Researcher: The target is the MD-2-related lipid-recognition domain-containing protein from Phthiraptera.

Target sequence: MDLTQFVVFSLLSLAVFAGADECFRGAGLKENNRVSLSNCDKPPCLLKKKTTTTVELKFTPKQDVHKLTNAVYAEILGVPFPFIGVDGANVCEKIFDASTGAKASCPLQAGKDYIYKDQFKILEVYPKIKVLVHWALRNENNNDVLCFEVPAKIVS

Starting binder: QSIKEEFKEFLKEKIEYYEKQDEEMAEFLRAFLKIVEKIPEKNEEIFRKLFNFFKYYLYEYSKKKNQ

In silico complex, binder last:
Amino acid sequence: MDLTQFVVFSLLSLAVFAGADECFRGAGLKENNRVSLSNCDKPPCLLKKKTTTTVELKFTPKQDVHKLTNAVYAEILGVPFPFIGVDGANVCEKIFDASTGAKASCPLQAGKDYIYKDQFKILEVYPKIKVLVHWALRNENNNDVLCFEVPAKIVS
Amino acid sequence: QSIKEEFKEFLKEKIEYYEKQDEEMAEFLRAFLKIVEKIPEKNEEIFRKLFNFFKYYLYEYSKKKNQ
Repeated sequence: MDLTQFVVFSLLSLAVFAGADECFRGAGLKENNRVSLSNCDKPPCLLKKKTTTTVELKFTPKQDVHKLTNAVYAEILGVPFPFIGVDGANVCEKIFDASTGAKASCPLQAGKDYIYKDQFKILEVYPKIKVLVHWALRNENNNDVLCFEVPAKIVS
Repeated sequence: QSIKEEFKEFLKEKIEYYEKQDEEMAEFLRAFLKIVEKIPEKNEEIFRKLFNFFKYYLYEYSKKKNQ
């Protein structure tokens, strides 16, 4: 269990990170003001088993969005694993108008500012490891409208 | 048989083992297997590391569960 090496970063770039150039990296959590995670002031975020982490993401779609689905996973040795119960959900009901705070719904307007609010449970069955949490929102064409990545540790 | 296929068979065996006694673990392994199926076979070193990790993790998990 002495392997804390992240030698597989290049493989992540080839297999997993094909679209990562558009994904927001967690290093700018505080500076960006666009991403808020409960119990995380600065990365790496401690994700305690049997607790729930809440997420708020500010975004402005570049095109009208008729359908919005999340993709939520962590990575083990460069291989993603999904967070159970949250990955693949339709999230149109979890969108709010950023200026008013009122609940919005799809379709979302291009150029308008929104806030996505969600949560995920840290299950007991997840291994206690360092991970890179990936959270994406994808439109009806399966293209990323928003994504971020943040270093984390799953703890007891 | 490739290391990828050996790892997939290991996961399938563990999924069957947990299906009736720990559905949460079975669901986690099923979700992970679907992802593994999409990863190119050429990444043998990654599969070896994942295989070793999961053998250790699931052994430890079952011991803690049964104390």

All structures and binding changes here are computed, not measured.

How does binding shift, if at all, with p.Glu27Ile, p.Phe53Tyr and p.Tyr57Met?

Modeller: Predicted binding falls sharply, with no reliable pose. In the parent, Glu27 touches target Ile84, Phe53 lies against target Ile76, Pro127 and Ile129, and Tyr57 hydrogen-bonds to target Val125's backbone. Methionine cannot reproduce that side-chain bond, though any of the mutations could be responsible.

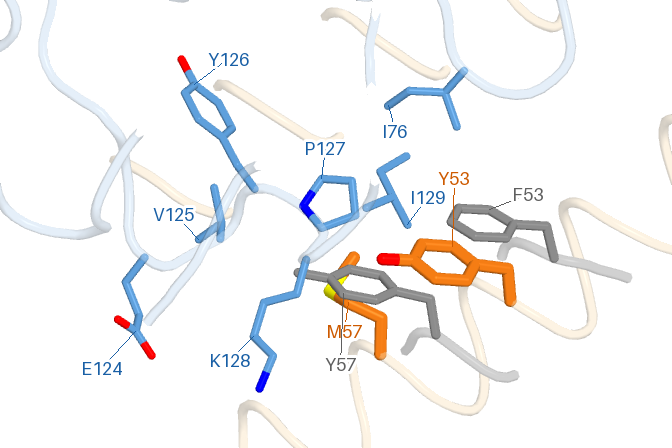
p.Phe53Tyr and p.Tyr57Met near target Ile76, Val125 and Pro127, with old side chains gray, new ones orange and target residues blue. In every panel, a dashed line is a polar contact in that particular model; the discussion ignores those that don't recur across predictions.

Researcher: Should p.Glu24Lys with p.Tyr56Met be avoided?

Modeller: Yes, predicted binding drops. Glu24 rests against target Leu123 and Val125, while Tyr56 has no consistent contact. The charge reversal may matter, but the variant's pose is too uncertain to tell.

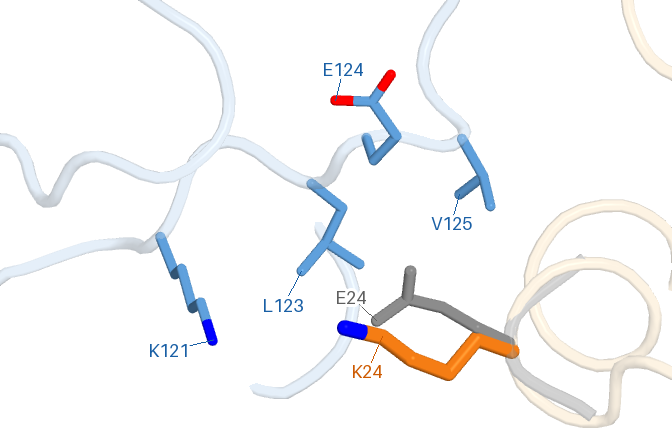
p.Glu24Lys laid onto the parent's pose, near target Leu123 and Val125.

Researcher: Is combining p.Leu50Thr, p.Phe53Leu and p.Tyr56Trp neutral for binding?

Modeller: No, it's predicted to be detrimental, and no dependable pose emerges. The parent's Leu50 covers target Leu77 and Val79. Shrinking both it and Phe53, neighbours on helix 3, plausibly leaves hydrophobic target surface uncovered.

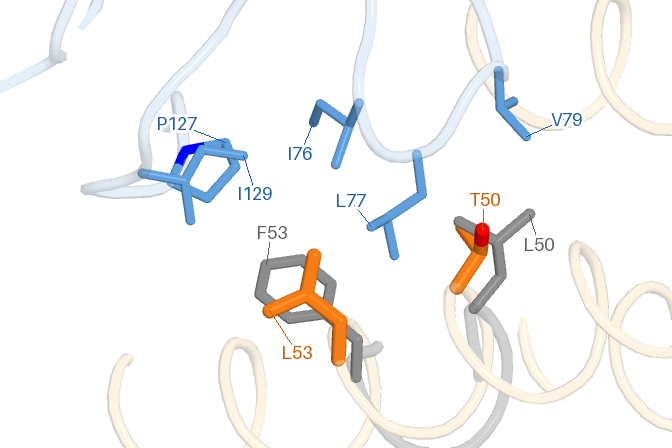
p.Phe53Leu and p.Leu50Thr near target Ile76, Leu77 and Val79.

Researcher: Which way does p.Ala31Trp move binding?

Modeller: Downward, in the prediction. Ala31, on helix 2, only grazes target Ile84. Tryptophan may be too bulky there, although the variant has no trustworthy pose to show a clash.

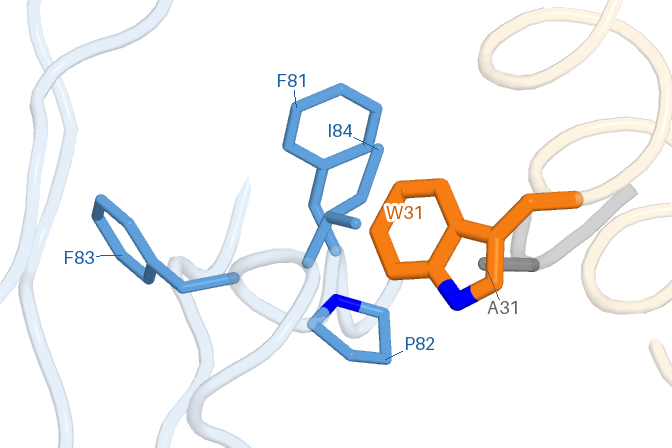
p.Ala31Trp near target Pro82 and Ile84.

Researcher: Should we avoid p.Glu6Lys with p.Lys64Glu?

Modeller: No, the pair boosts predicted binding and becomes the parent. Binder position 6 stays off the interface. Lys64 had no stable partner, whereas Glu64 forms a salt bridge with target Lys128. That attraction is the likelier contributor, and the gain comes despite binder Ile35 leaving target Pro82.

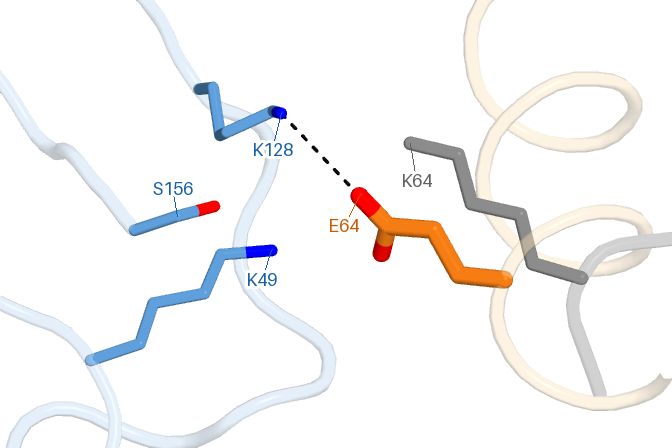
p.Lys64Glu near target Lys49, Lys128 and Ser156.

Researcher: Are p.Glu27Leu and p.Phe53Leu neutral together?

Modeller: No, they're predicted to be very detrimental. Leu27 merely brushes target Ile84, as glutamate did. Leu53 gives up the ring's contacts with target Pro127 and Ile129 and only skims Ile76. Binder Phe32 and Leu50 also lose target Val79, so the smaller side chain may unsettle the wider interface.

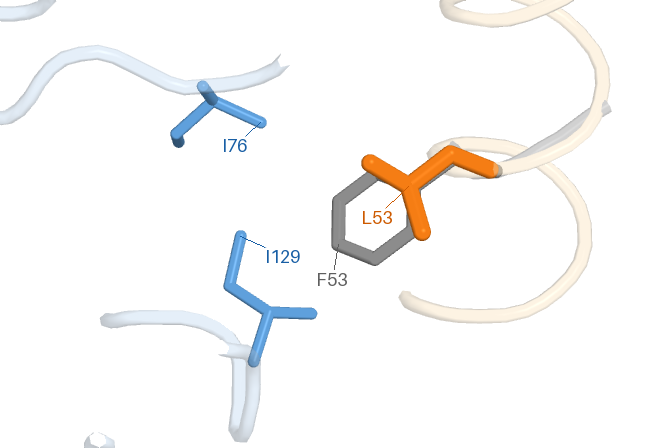
p.Phe53Leu near target Ile76 and Ile129, with the parent laid onto the new pose.

Researcher: How does binding respond to p.Phe28Tyr, p.Ile39Val and p.Phe53Tyr?

Modeller: It's predicted to fall steeply, leaving no credible pose. In the parent, Phe28 meets target Phe81 and Val125 through Pro127, and the loop residue Ile39 meets target Val79. Both variants containing Tyr53 fare badly, hinting that a hydroxyl doesn't suit its nonpolar surroundings, but neither isolates it.

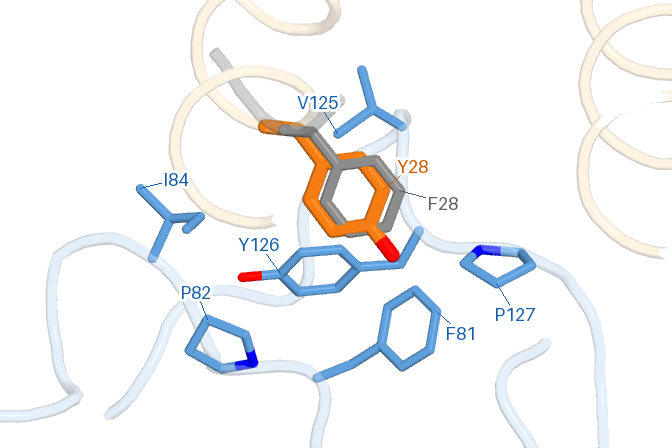
p.Phe28Tyr near target Phe81, Val125 and Tyr126.

Researcher: Should p.Glu24Met, p.Phe28Tyr and p.Phe51Lys be avoided?

Modeller: No, predicted binding improves, and all are carried forward. Met24 loses target Leu123 but keeps Val125, a natural partner for a nonpolar side chain. Tyr28 trades target Pro127 for Ile84, and position 51 makes no lasting contact either way. Binder Lys49 also reaches target Leu77. Credit can't be divided, but Tyr28 is tolerated in this company.

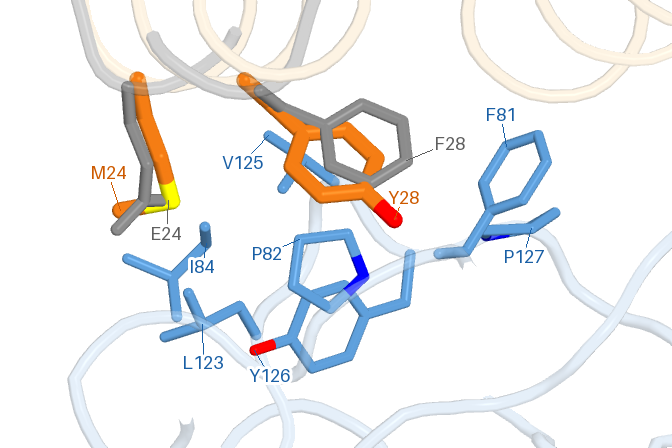
p.Phe28Tyr and p.Glu24Met near target Phe81, Ile84 and Val125.

Researcher: Is p.Phe32Val a neutral change?

Modeller: No, the predicted loss is large. Phe32 spans target Val79 and Phe81, while valine reaches only Phe81. Binder Ile46 and Leu50 lose Val79 too, suggesting that the ring supports a whole hydrophobic cluster on this strand.

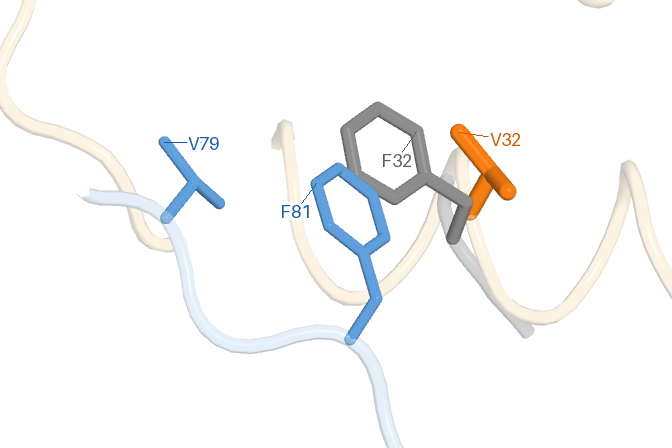
p.Phe32Val near target Val79 and Phe81.

Researcher: Does binding shift with p.Glu27His and p.Ser62Asp?

Modeller: It's predicted to shift upward, making this the parent. Glu27 had no steady contact in the last parent, and His27 just touches target Ile84. Position 62 stays clear of the target. These contacts don't really explain the gain.

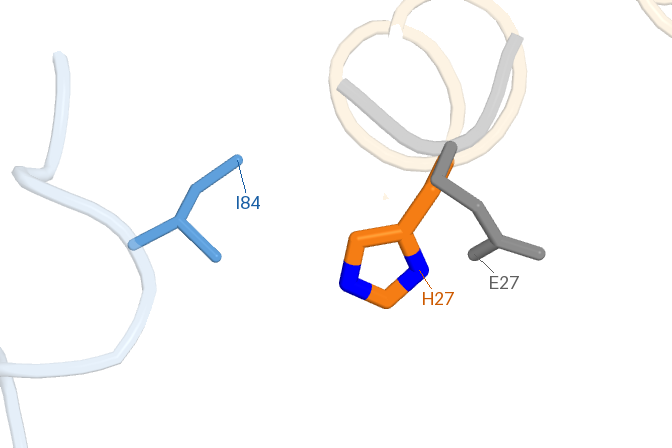
p.Glu27His beside target Ile84.

Researcher: Should we steer clear of p.Leu50Phe with p.Phe54Tyr?

Modeller: Yes, predicted binding drops sharply. Phe50 keeps target Leu77 and Val79, but Tyr54 leaves target Phe81 and only brushes Ile76. Binder Tyr57 loses target Val125, and Glu64 loses a salt bridge the parent makes with target Lys49. The added bulk may displace helix 3.

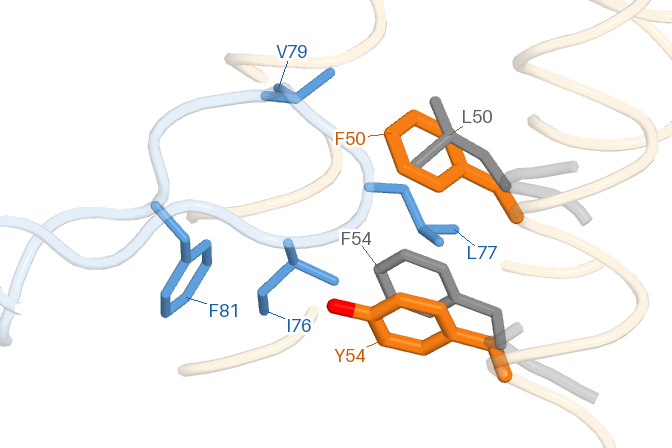
p.Leu50Phe and p.Phe54Tyr near target Leu77, Val79 and Phe81.

Researcher: Is the combination of p.Phe32Arg, p.Ile39Phe and p.Ile46Leu neutral?

Modeller: No, it's predicted to be highly detrimental, with no convincing pose. The parent's Phe32 sits against target Phe81, and both isoleucines against target Val79. A charge within this cluster is probably costly, though the other mutations may contribute.

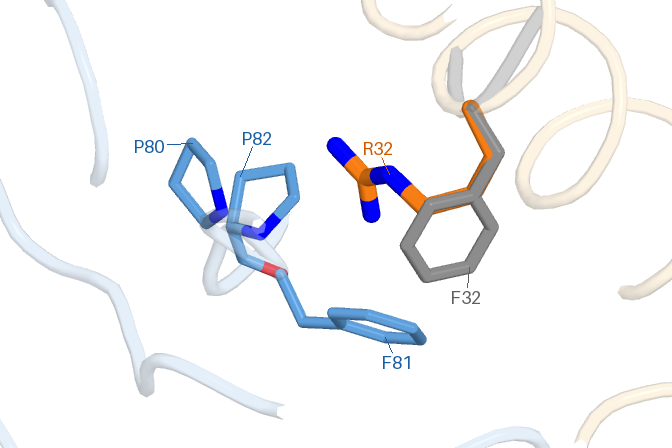
p.Phe32Arg laid onto the parent's pose, near target Pro80, Phe81 and Pro82.

Researcher: What happens to binding with p.Glu64Lys and p.Lys65Arg?

Modeller: It's predicted to weaken. Lys64 keeps a hydrogen bond to target Ser156 but loses the salt bridge to target Lys49, and Arg65 loses Lys65's bridge to target Glu124. This fits a preference for glutamate facing the target's lysines.

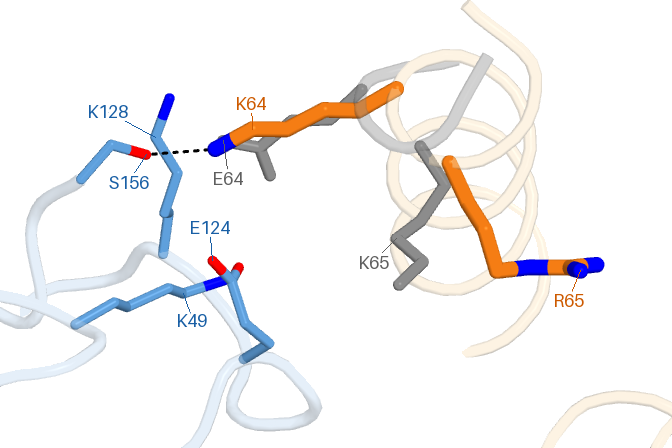
p.Glu64Lys and p.Lys65Arg near target Lys49, Glu124 and Ser156.

Researcher: Should p.Ile35Val be avoided?

Modeller: Not necessarily; predicted binding is about the same, and the parent stays. Valine retains target Pro80 and lets go of Pro82, so that contact appears dispensable.

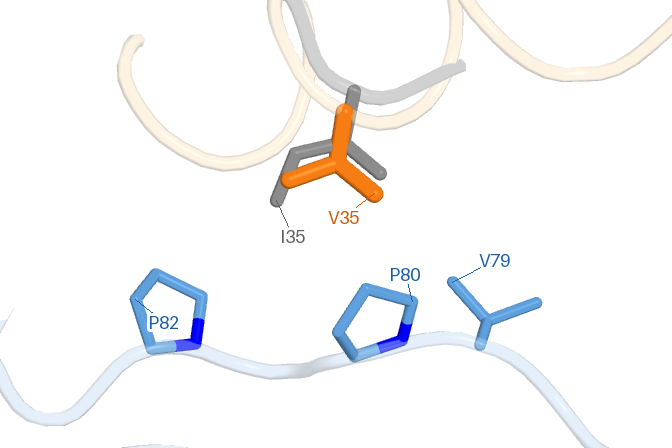
p.Ile35Val near target Pro80 and Pro82.

Researcher: Are p.Met24Glu, p.Tyr28Phe and p.Leu50Phe neutral as a set?

Modeller: No, they're predicted to be detrimental. Glu24 still meets target Val125, Phe28 exchanges target Ile84 for Phe81, and Phe50 adds target Ile76. However, binder Ile35, Lys49 and Phe53 lose target Pro80, Leu77 and Phe81, respectively. The effect of reverting positions 24 and 28 can't be separated from that of enlarging 50.

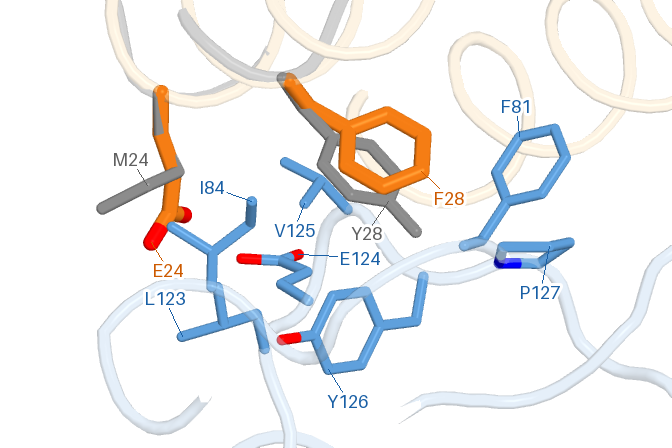
p.Tyr28Phe and p.Met24Glu near target Phe81, Ile84 and Val125, with the parent laid onto the new pose.

Researcher: How does binding change with p.Leu50Ile and p.Glu64Ser?

Modeller: Predicted binding falls steeply, and the binder sits differently. Ile50 leaves target Leu77 and Val79, only grazing Pro127. Ser64 gives up target Lys49 and Ser156 for a faint touch on Ile84. Altered branching and lost charge could each loosen helix 3.

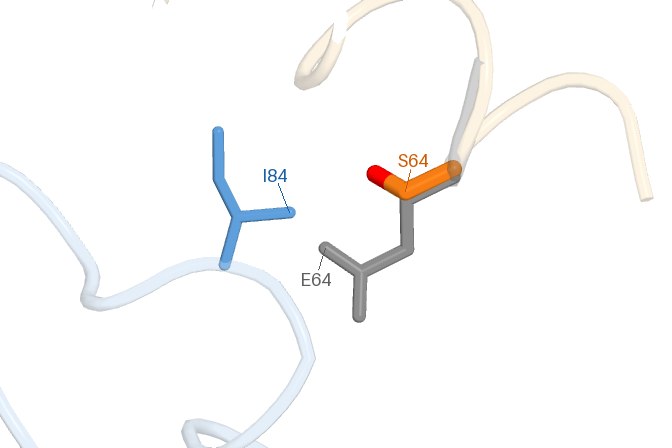
p.Glu64Ser near target Ile84, with the parent laid onto the new pose.

Researcher: Should p.Phe32Leu, p.Leu50Ile and p.Glu64Asp be avoided?

Modeller: Yes, the predicted drop is large. Leu32 and Ile50 keep their predecessors' partners, but Asp64 loses target Lys49 and Ser156, perhaps because it is too short. Binder Ile46, Lys49 and Lys65 also lose contacts. Even conservative mutations can be costly together.

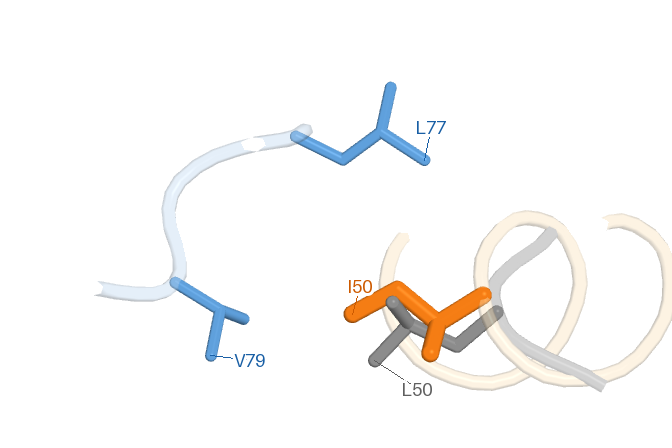
p.Leu50Ile near target Leu77 and Val79, with the parent laid onto the new pose.

Researcher: Is p.Tyr28Gln neutral for binding?

Modeller: No, it's predicted to be beneficial, and becomes the parent. Glutamine keeps target Ile84 and Val125, swaps Tyr126 for Phe81, and hydrogen-bonds to Pro82's backbone. Its amide likely satisfies a backbone carbonyl while its carbon stem fits the nonpolar surroundings. Nearby contacts rearrange, with binder Met24 gaining target Ile84 and Leu50 losing Val79.

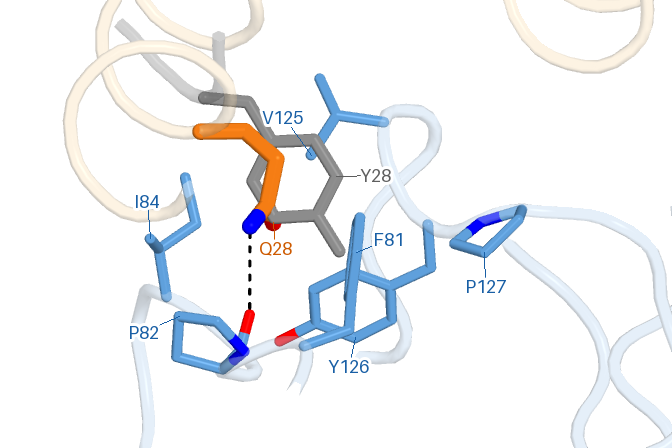
p.Tyr28Gln near target Phe81, Pro82, Ile84 and Val125.

Researcher: Does p.Leu50Lys shift binding?

Modeller: Yes, far downward in the prediction, and the pose changes. Leu50 nestles against target Leu77, whereas lysine only skims target Ile76, Leu77 and Ile129. This greasy patch probably accommodates a charge poorly.

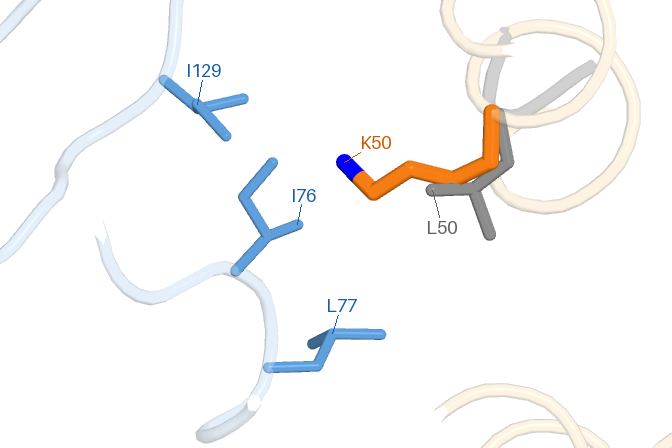
p.Leu50Lys near target Ile76, Leu77 and Ile129, with the parent laid onto the new pose.

Researcher: Which design is best overall?

Modeller: The one carrying p.Glu6Lys, p.Glu24Met, p.Glu27His, p.Phe28Gln, p.Phe51Lys, p.Ser62Asp and p.Lys64Glu. It's predicted to bind far better than the start, with a confidently modelled interface.

Final sequence: QSIKEKFKEFLKEKIEYYEKQDEMMAHQLRAFLKIVEKIPEKNEEIFRKLKNFFKYYLYEYDKEKNQ

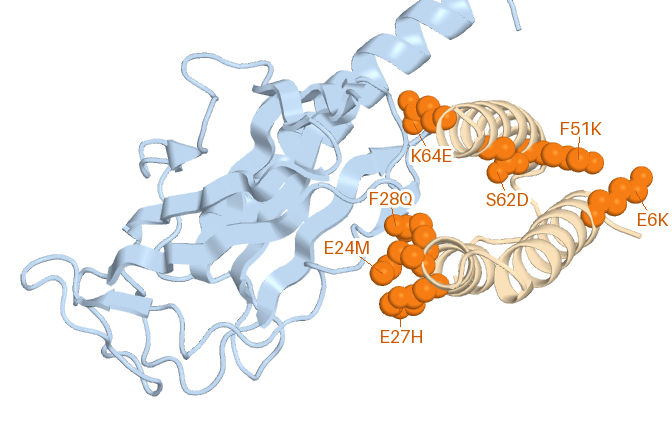
The final complex, with the target pale blue, the binder pale orange and side chains differing from the start as orange spheres.

Researcher: What does this target want from a binder?

Modeller: The predictions favor hydrophobic coverage of target Ile76 through Ile84 and Val125 through Ile129. Binder Phe32 and Leu50 have the clearest support, since each suffers from a lone mutation. Phe53, Phe54, Tyr57, Ile39 and Ile46 also look worth keeping, though they change only in combinations. Met24 suits target Val125, and position 35 accepts isoleucine or valine.

They also favor well-placed polar groups: Gln28 for target Pro82's backbone, Tyr57 for target Val125's backbone, and Glu64 for target Lys49, Lys128 and Ser156.

They disfavor tryptophan at binder position 31, a small side chain at 32 and charge within the hydrophobic cluster. Every variant replacing Leu50, Phe53 or Glu64 is predicted to bind worse, even when the replacement is chemically similar.